Researcher: The target is a DUF2218 domain-containing protein from Lentzea.

Its sequence is MTEFTSVGRSATDRASRYGSQLVKHFTHKDLEGSWEDTRGFVRFSLGLAEFEASSDALVMRVVCSSEEDVARLQDVVERHLVRFGTRDELTVTWS

The starting minibinder is QMSVEELARELVRVFIELIKKGNEEYMDAAIAYLLEGIEALEKGPSVEEIRSAISEMKNYLNQ

Structure prediction before any mutation:
């Protein structure tokens, strides 16, 4: 099975809080996921999203079965992070 | 079963309650879900999305 991945980064000194809020949001919507300390994940029908918080960034990795699904999952994760981070004007850079 | 107007009023009511209690996490969540509800109203009301935004804010209130 071929996996397609992308890594996104959002600069913030509140990475762990934003990460836990993201995972909490999706698990409240009954998606499989968890957050522990500085790491977490959420499993979407589109693919897997993994999160890691450092002191200066939230790093997001999306893993999907097609490039089209990567783009869709990137959008879902980014849109929600930017919404929670509205006061901090968060942005995401993908690679 | 709530009408769109009743849902919109509830959205604002819960938002206000949440920001009154809030630390930074609660304020970020309140803003995020309020904006989500506003977008649902602007696109032609999606009762499901408005109800979901209200529910998420209530979840924070009940922690």
């Amino acid at each position: 099975m071929t996996e397609f991945t992308s890594v996104g980064r959002s600069a913030t000194d509140r990475a762990s809080r934003y990460g836990s809020q993201l995972v909490k949001h999706f698990t409240h919507k009954d998606l499989e996921g968890s957050w522990e300390d500085t790491r977490g994940f959420v499993r979407f029908s589109l693919g897997l999203a993994e999160f890691e918080a450092s002191s200066d960034a939230l790093v997001m990795r999306v893993v999907c079965s097609s490039e089209e699904d990567v783009a869709r999952l990137q959008d879902v994760v980014e849109r929600h992070l930017v919404r929670f981070g509205t006061r901090d004007e968060l942005t995401v850079t993908w690679s | 079963q709530m009408s769109v107007e009743e849902l919109a009023r509830e959205l604002v009511r819960v938002f206000i309650e949440l920001i009154k209690k809030g630390n930074e996490e609660y304020m970020d969540a309140a803003i995020a879900y309020l904006l989500e509800g506003i977008e649902a109203l602007e696109k032609g009301p999606s009762v499901e999305e408005i109800r979901s935004a209200i529910s998420e804010m209530k979840n924070y209130l009940n922690q």

What is the site like?

Modeller: It is mostly helical and rich in arginine, lysine and histidine, with aromatic surface from target Y18 and F84. The binder faces it with helices 2 and 3. All structures and binding changes here are a model's predictions for each variant, not measurements.

Researcher: How does Y60I do, in the binder's helix 3?

Modeller: Y60 hydrogen-bonds to target Q21. With isoleucine, predicted affinity decreases, so the starting design remains the current lead. The variant cannot be placed reliably, but isoleucine has no hydroxyl, and losing that hydrogen bond is a plausible cost.

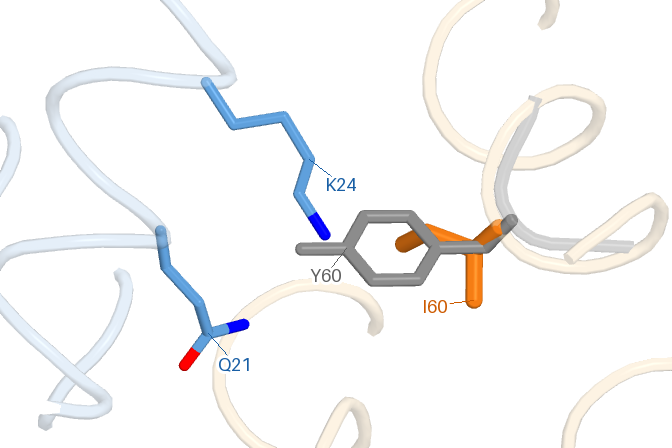
Y60I is laid onto the earlier design's pose, with the old side chain gray, the new one orange, and target Q21 and K24 blue. The close-ups each come from a single predicted structure, whose polar contacts are dashed; the description keeps to bonds found in a majority of the models.

Researcher: What about E36M, in helix 2?

Modeller: E36 only grazes target R83. The swap is computed to be favorable, and this design becomes the current lead. M36 rests against target H25, H80 and R83. A flexible, nonpolar chain probably suits the histidine rings and the arginine's hydrocarbon stem better than a carboxylate, which is costly to bury.

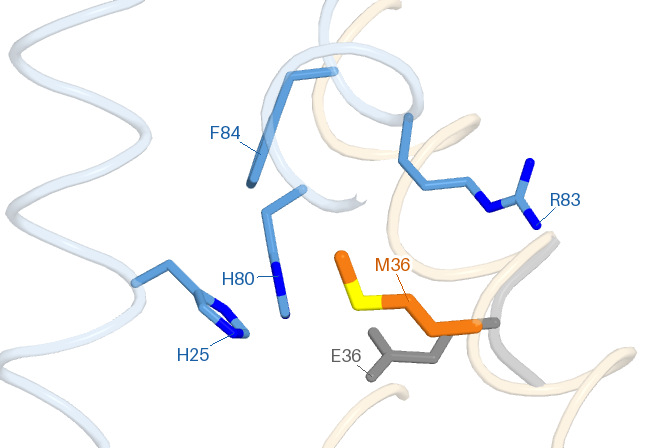
E36M is shown with target H25, H80, R83 and F84.

Researcher: With M36 in place, what does I31V do?

Modeller: I31, in helix 2, lies against target T86 and R87. The design ranks far lower than the current lead, and its placement is uncertain. Valine is just one carbon smaller, which suggests that this contact needs isoleucine's full reach.

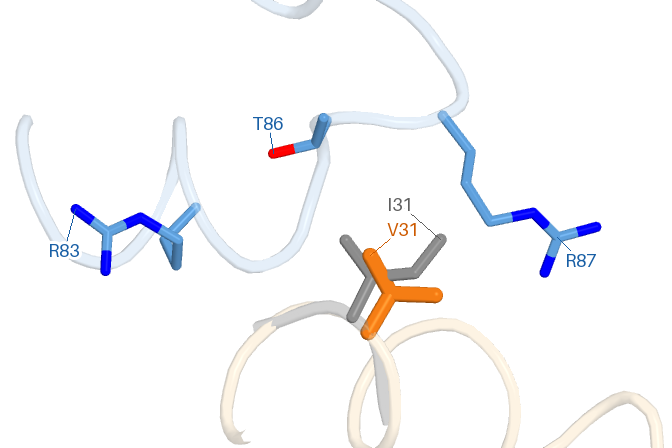
I31V is shown with target R83, T86 and R87.

Researcher: And D28L, on the same helix?

Modeller: D28 forms salt bridges with target R17 and R87 and a hydrogen bond with target Y18. Leucine is predicted to weaken binding greatly. No dependable arrangement emerges, probably because a hydrocarbon side chain can replace none of those polar interactions.

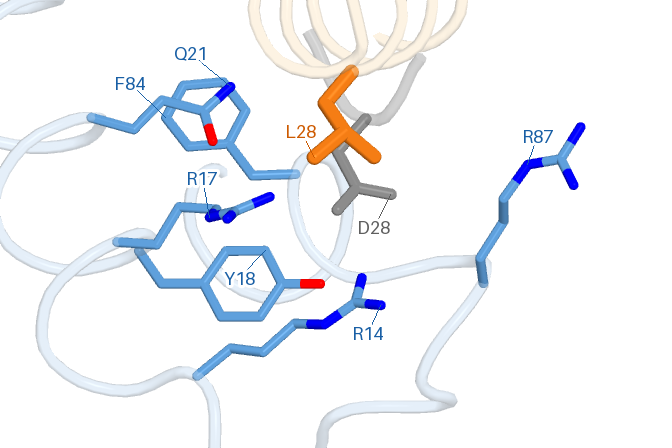
D28L appears among target residues including R17, Y18 and R87.

Researcher: What happens with E25D?

Modeller: E25, early in helix 2, leans on target R17 and Q21, makes a backbone hydrogen bond with Q21, and forms a salt bridge with target K24. Predicted affinity decreases sharply, and the new contacts are unresolved. Aspartate keeps the charge, so its shorter reach or weaker helix preference may be responsible.

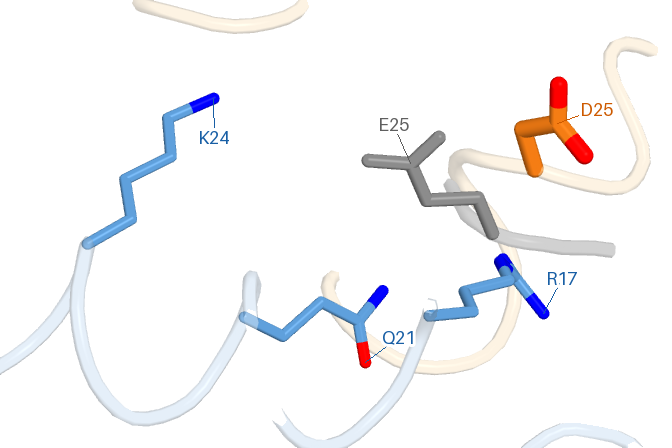
E25D is shown with target R17, Q21 and K24.

Researcher: How does L35N fare?

Modeller: In the current lead, L35 on helix 2 just brushes target R83 and T86. The swap is computed to be strongly unfavorable, leaving the binder's position unclear. Such light contacts hardly explain that; perhaps leucine supports the binder's own helix in a way that polar asparagine cannot.

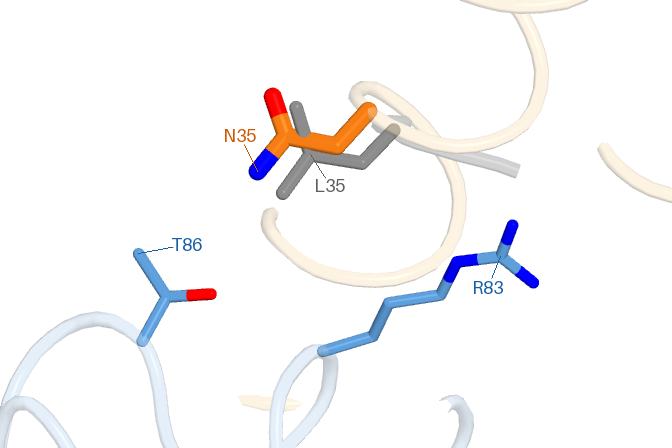
L35N is shown beside target R83 and T86.

Researcher: What about E39S, farther along helix 2?

Modeller: E39 forms a salt bridge with target R79 in the current lead. Serine is predicted to be highly deleterious. There is no trustworthy complex to inspect, but a short, neutral side chain would presumably give up that charge pairing.

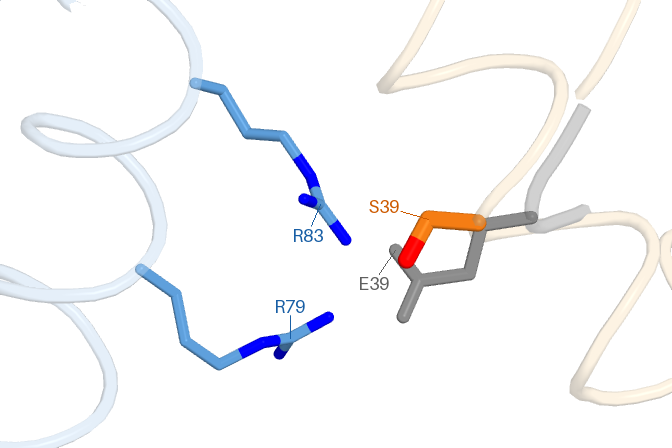
E39S is overlaid on the earlier design's pose, with target R79 and R83.

Researcher: And Y33L?

Modeller: Y33, midway along helix 2, hydrogen-bonds to target H25 and nestles against both H25 and F84. This design ranks much lower, with no well-defined binding mode. Leucine is hydrophobic, but this spot likely calls for a broad ring, a hydroxyl or both.

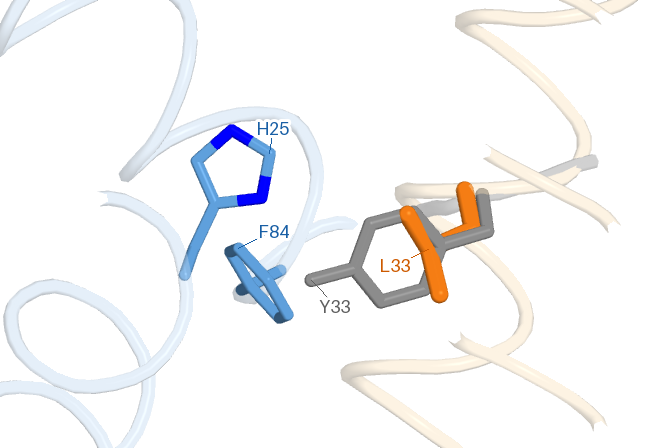
Y33L is overlaid on the earlier design's pose, with target H25 and F84.

Researcher: What does A29L do?

Modeller: A29, in helix 2, makes only glancing contact with target Q21 and F84. The swap is predicted to weaken binding substantially, and the complex becomes uncertain. Alanine may sit where the two proteins come too close to admit a leucine.

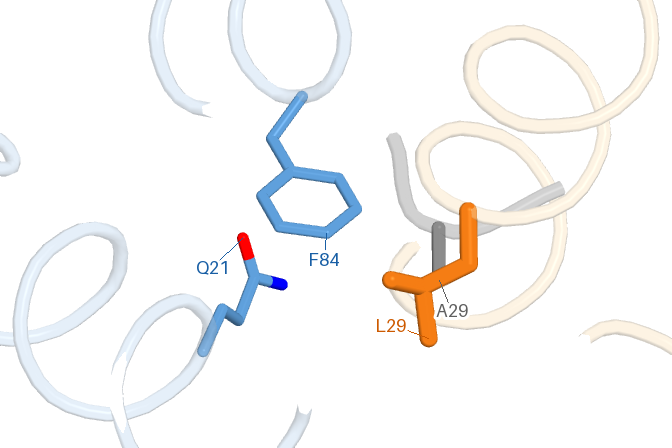
A29L is shown with target Q21 and F84.

Researcher: How about L35A?

Modeller: This replaces the helix 2 leucine that skims target R83 and T86. Predicted affinity decreases steeply, with no reliable placement. Alanine favors helices, so poor helix formation cannot explain both this and L35N. Lost hydrophobic bulk fits both, though the target contacts do not show why it matters.

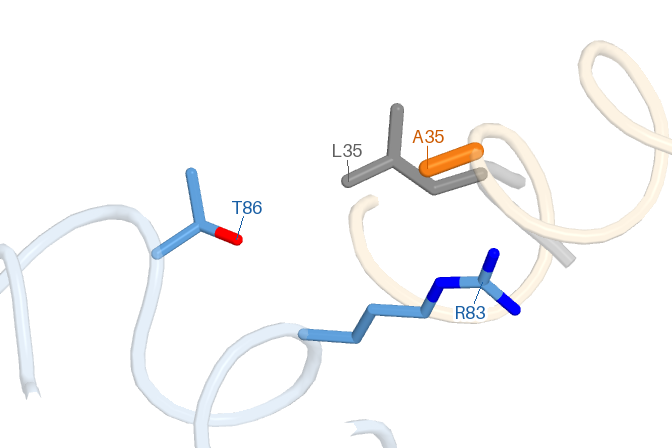
L35A is shown beside target R83 and T86.

Researcher: In helix 3, what about Y60D?

Modeller: Y60 still hydrogen-bonds to target Q21. Aspartate is computed to be very unfavorable, and its contacts cannot be assigned. With Y60I, this suggests that neither a branched hydrocarbon nor a short acid can stand in for a long ring with a polar tip.

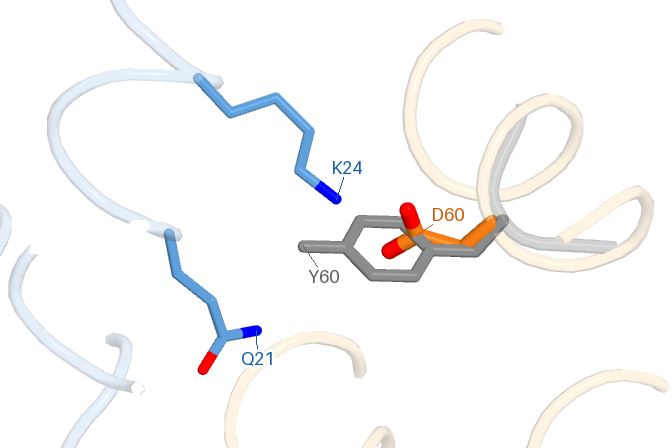
Y60D is overlaid on the earlier design's pose, with target Q21 and K24.

Researcher: What happens with D28P?

Modeller: D28 links helix 2 to target R17, Y18 and R87. The design ranks far lower and has no settled position on the target. Proline may distort the helix, but helix-friendly leucine also fares badly, so the missing carboxylate is the likelier common cause.

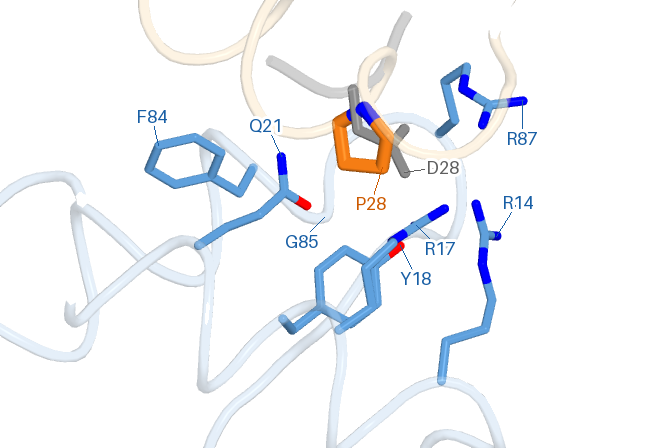
D28P is overlaid on the earlier design's pose, with target residues including R17, Y18 and R87.

Researcher: And D28I?

Modeller: The same aspartate is replaced, with its salt bridges to the target arginines and its hydrogen bond to Y18. Isoleucine is predicted to be strongly deleterious, again without a credible complex. Differently shaped nonpolar residues all rank poorly here, which points to a need for charge and hydrogen bonding.

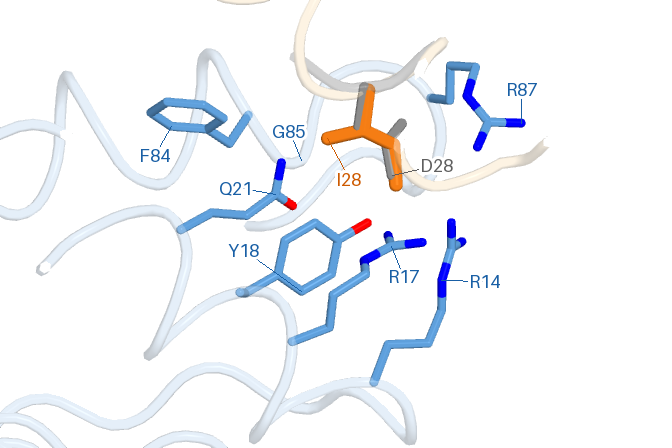
D28I is overlaid on the earlier design's pose, near target residues including R17, Y18 and R87.

Researcher: How does E39D do?

Modeller: E39 on helix 2 pairs with target R79. The swap is predicted to weaken binding markedly, and the resulting geometry is uncertain. Aspartate keeps the charge but, like serine, is shorter than glutamate, so reach seems to matter.

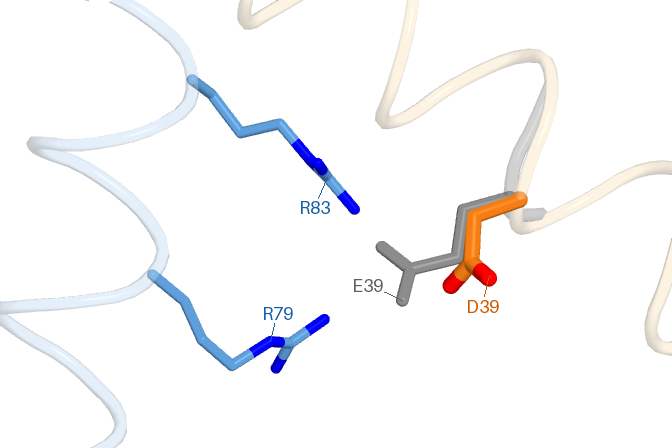
E39D is overlaid on the earlier design's pose, with target R79 and R83.

Researcher: What about S46D, in the loop before helix 3?

Modeller: S46 has no consistent contact with the target. Predicted affinity increases, and the current lead now carries E36M and S46D. D46 does not engage the target either, but binder E49 gains a salt bridge to target K29, while binder E25 loses its bridge to target K24. Aspartate might cap the start of helix 3 or complement the site's positive charge; any such effect would be indirect.

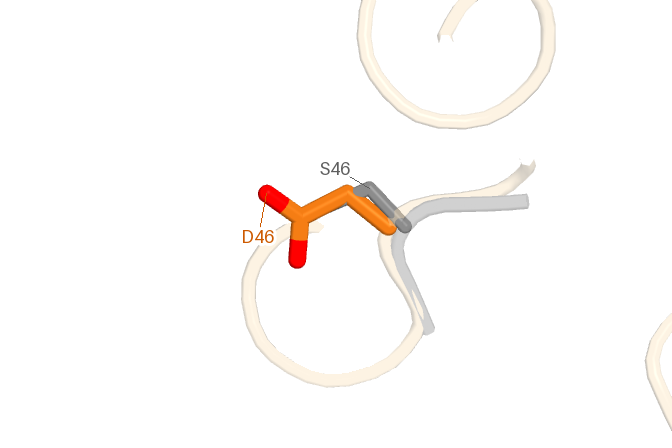
S46D is shown with no target residue close enough to draw.

Researcher: What does A29L do on this background?

Modeller: A29 on helix 2 still lightly meets target Q21 and F84. The design ranks far lower than the current lead and cannot be positioned with confidence. The same result on both backgrounds supports the idea that space here is tight.

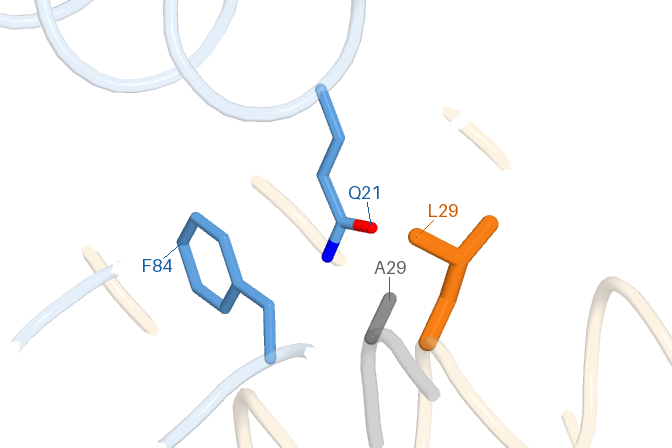
A29L appears beside target Q21 and F84.

Researcher: And M36Y, on the same helix?

Modeller: In the current lead, M36 sits against target H25 and R83. Tyrosine is computed to be highly unfavorable, with no dependable set of contacts. Its rigid, bulky ring probably cannot fit a space to which methionine can adapt.

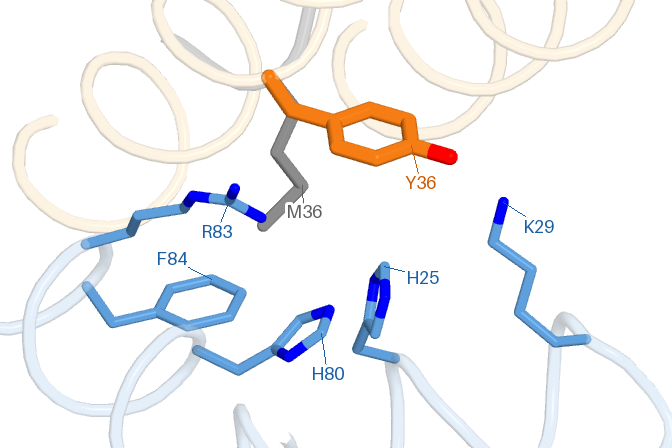
M36Y is overlaid on the earlier design's pose, with target H25, K29, H80, R83 and F84.

Researcher: How does E56M fare, in helix 3?

Modeller: E56 lies against target H28 and hydrogen-bonds to it. Predicted affinity decreases greatly. M56 keeps the packing but loses the hydrogen bond, while binder S55 gains one to H28. Farther away, binder E24 trades its salt bridge with target R17 for one with R87 and loses its backbone hydrogen bond to R87, and binder E25 comes off R17. The glutamate's polar contact may help hold the whole binder in register.

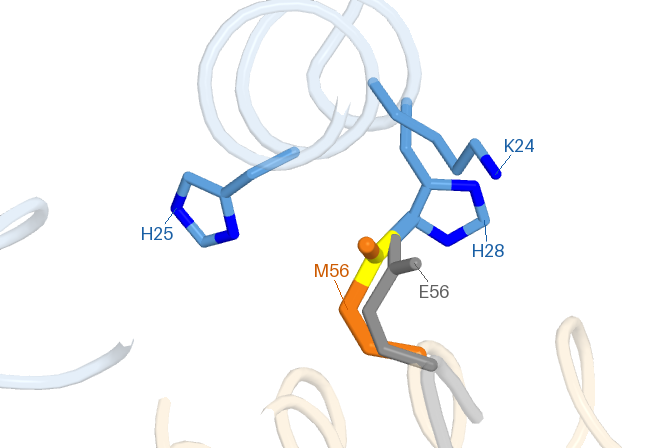
E56M is shown with target K24, H25 and H28.

Researcher: What about I19M, in helix 1?

Modeller: I19 makes no lasting contact with the target. The swap is predicted to be beneficial and joins the current lead. M19 also lacks a steady target partner, so the contacts do not explain the gain; altered packing within the binder is one possibility.

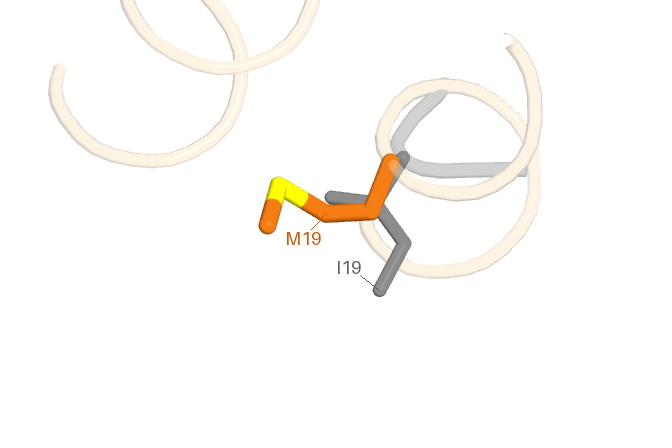
I19M is shown with no target residue near enough to draw.

Researcher: Which design ranks highest overall?

Modeller: The one combining I19M, E36M and S46D. It ranks far higher than the start, and its interface is predicted with confidence.

Its sequence is QMSVEELARELVRVFIELMKKGNEEYMDAAIAYLLMGIEALEKGPDVEEIRSAISEMKNYLNQ

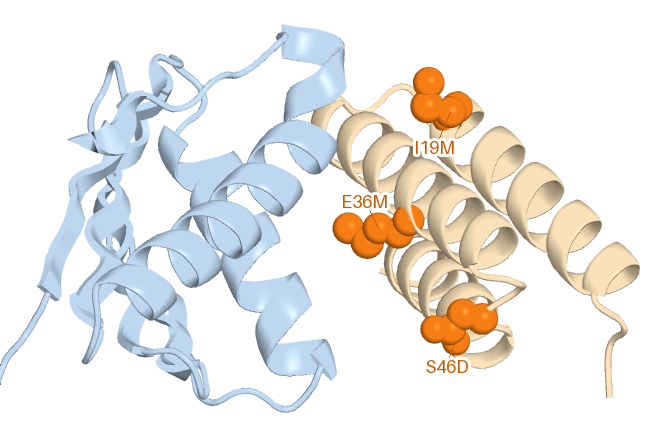
The whole final complex shows the target in pale blue and the binder in pale orange, with the side chains changed by I19M, E36M and S46D as orange spheres.

Researcher: So what does this target want from a binder?

Modeller: The predictions favor a helix 2 that presents acids to the target's arginines. Binder D28 bridges target R17 and R87 and hydrogen-bonds to Y18. Binder positions 25 and 39 prefer glutamate to aspartate, with E25 lying along target R17 and Q21, and E39 reaching target R79 or, in the final design, R83. Binder E24 pairs with target R14 and R17, although no swap tests it.

Between those acids, the predictions favor closely fitted packing: binder I31 against target T86 and R87, binder Y33 against target H25 and F84, and a flexible M36 among target H25, H80, R83 and F84. Binder position 29 does better small, and position 35 bulky and hydrophobic. On helix 3, binder E56 and Y60 supply hydrogen bonds to target H28 and Q21, respectively. Away from the interface, binder D46 and M19 are favored for less certain reasons.

The swaps predicted to weaken binding show what to avoid: removing the acid at 28, 39 or 56, shortening the side chain at 25, 31, 35 or 39, trading tyrosine at 33 or 60 for a smaller, nonaromatic residue, and adding bulk at 29 or 36.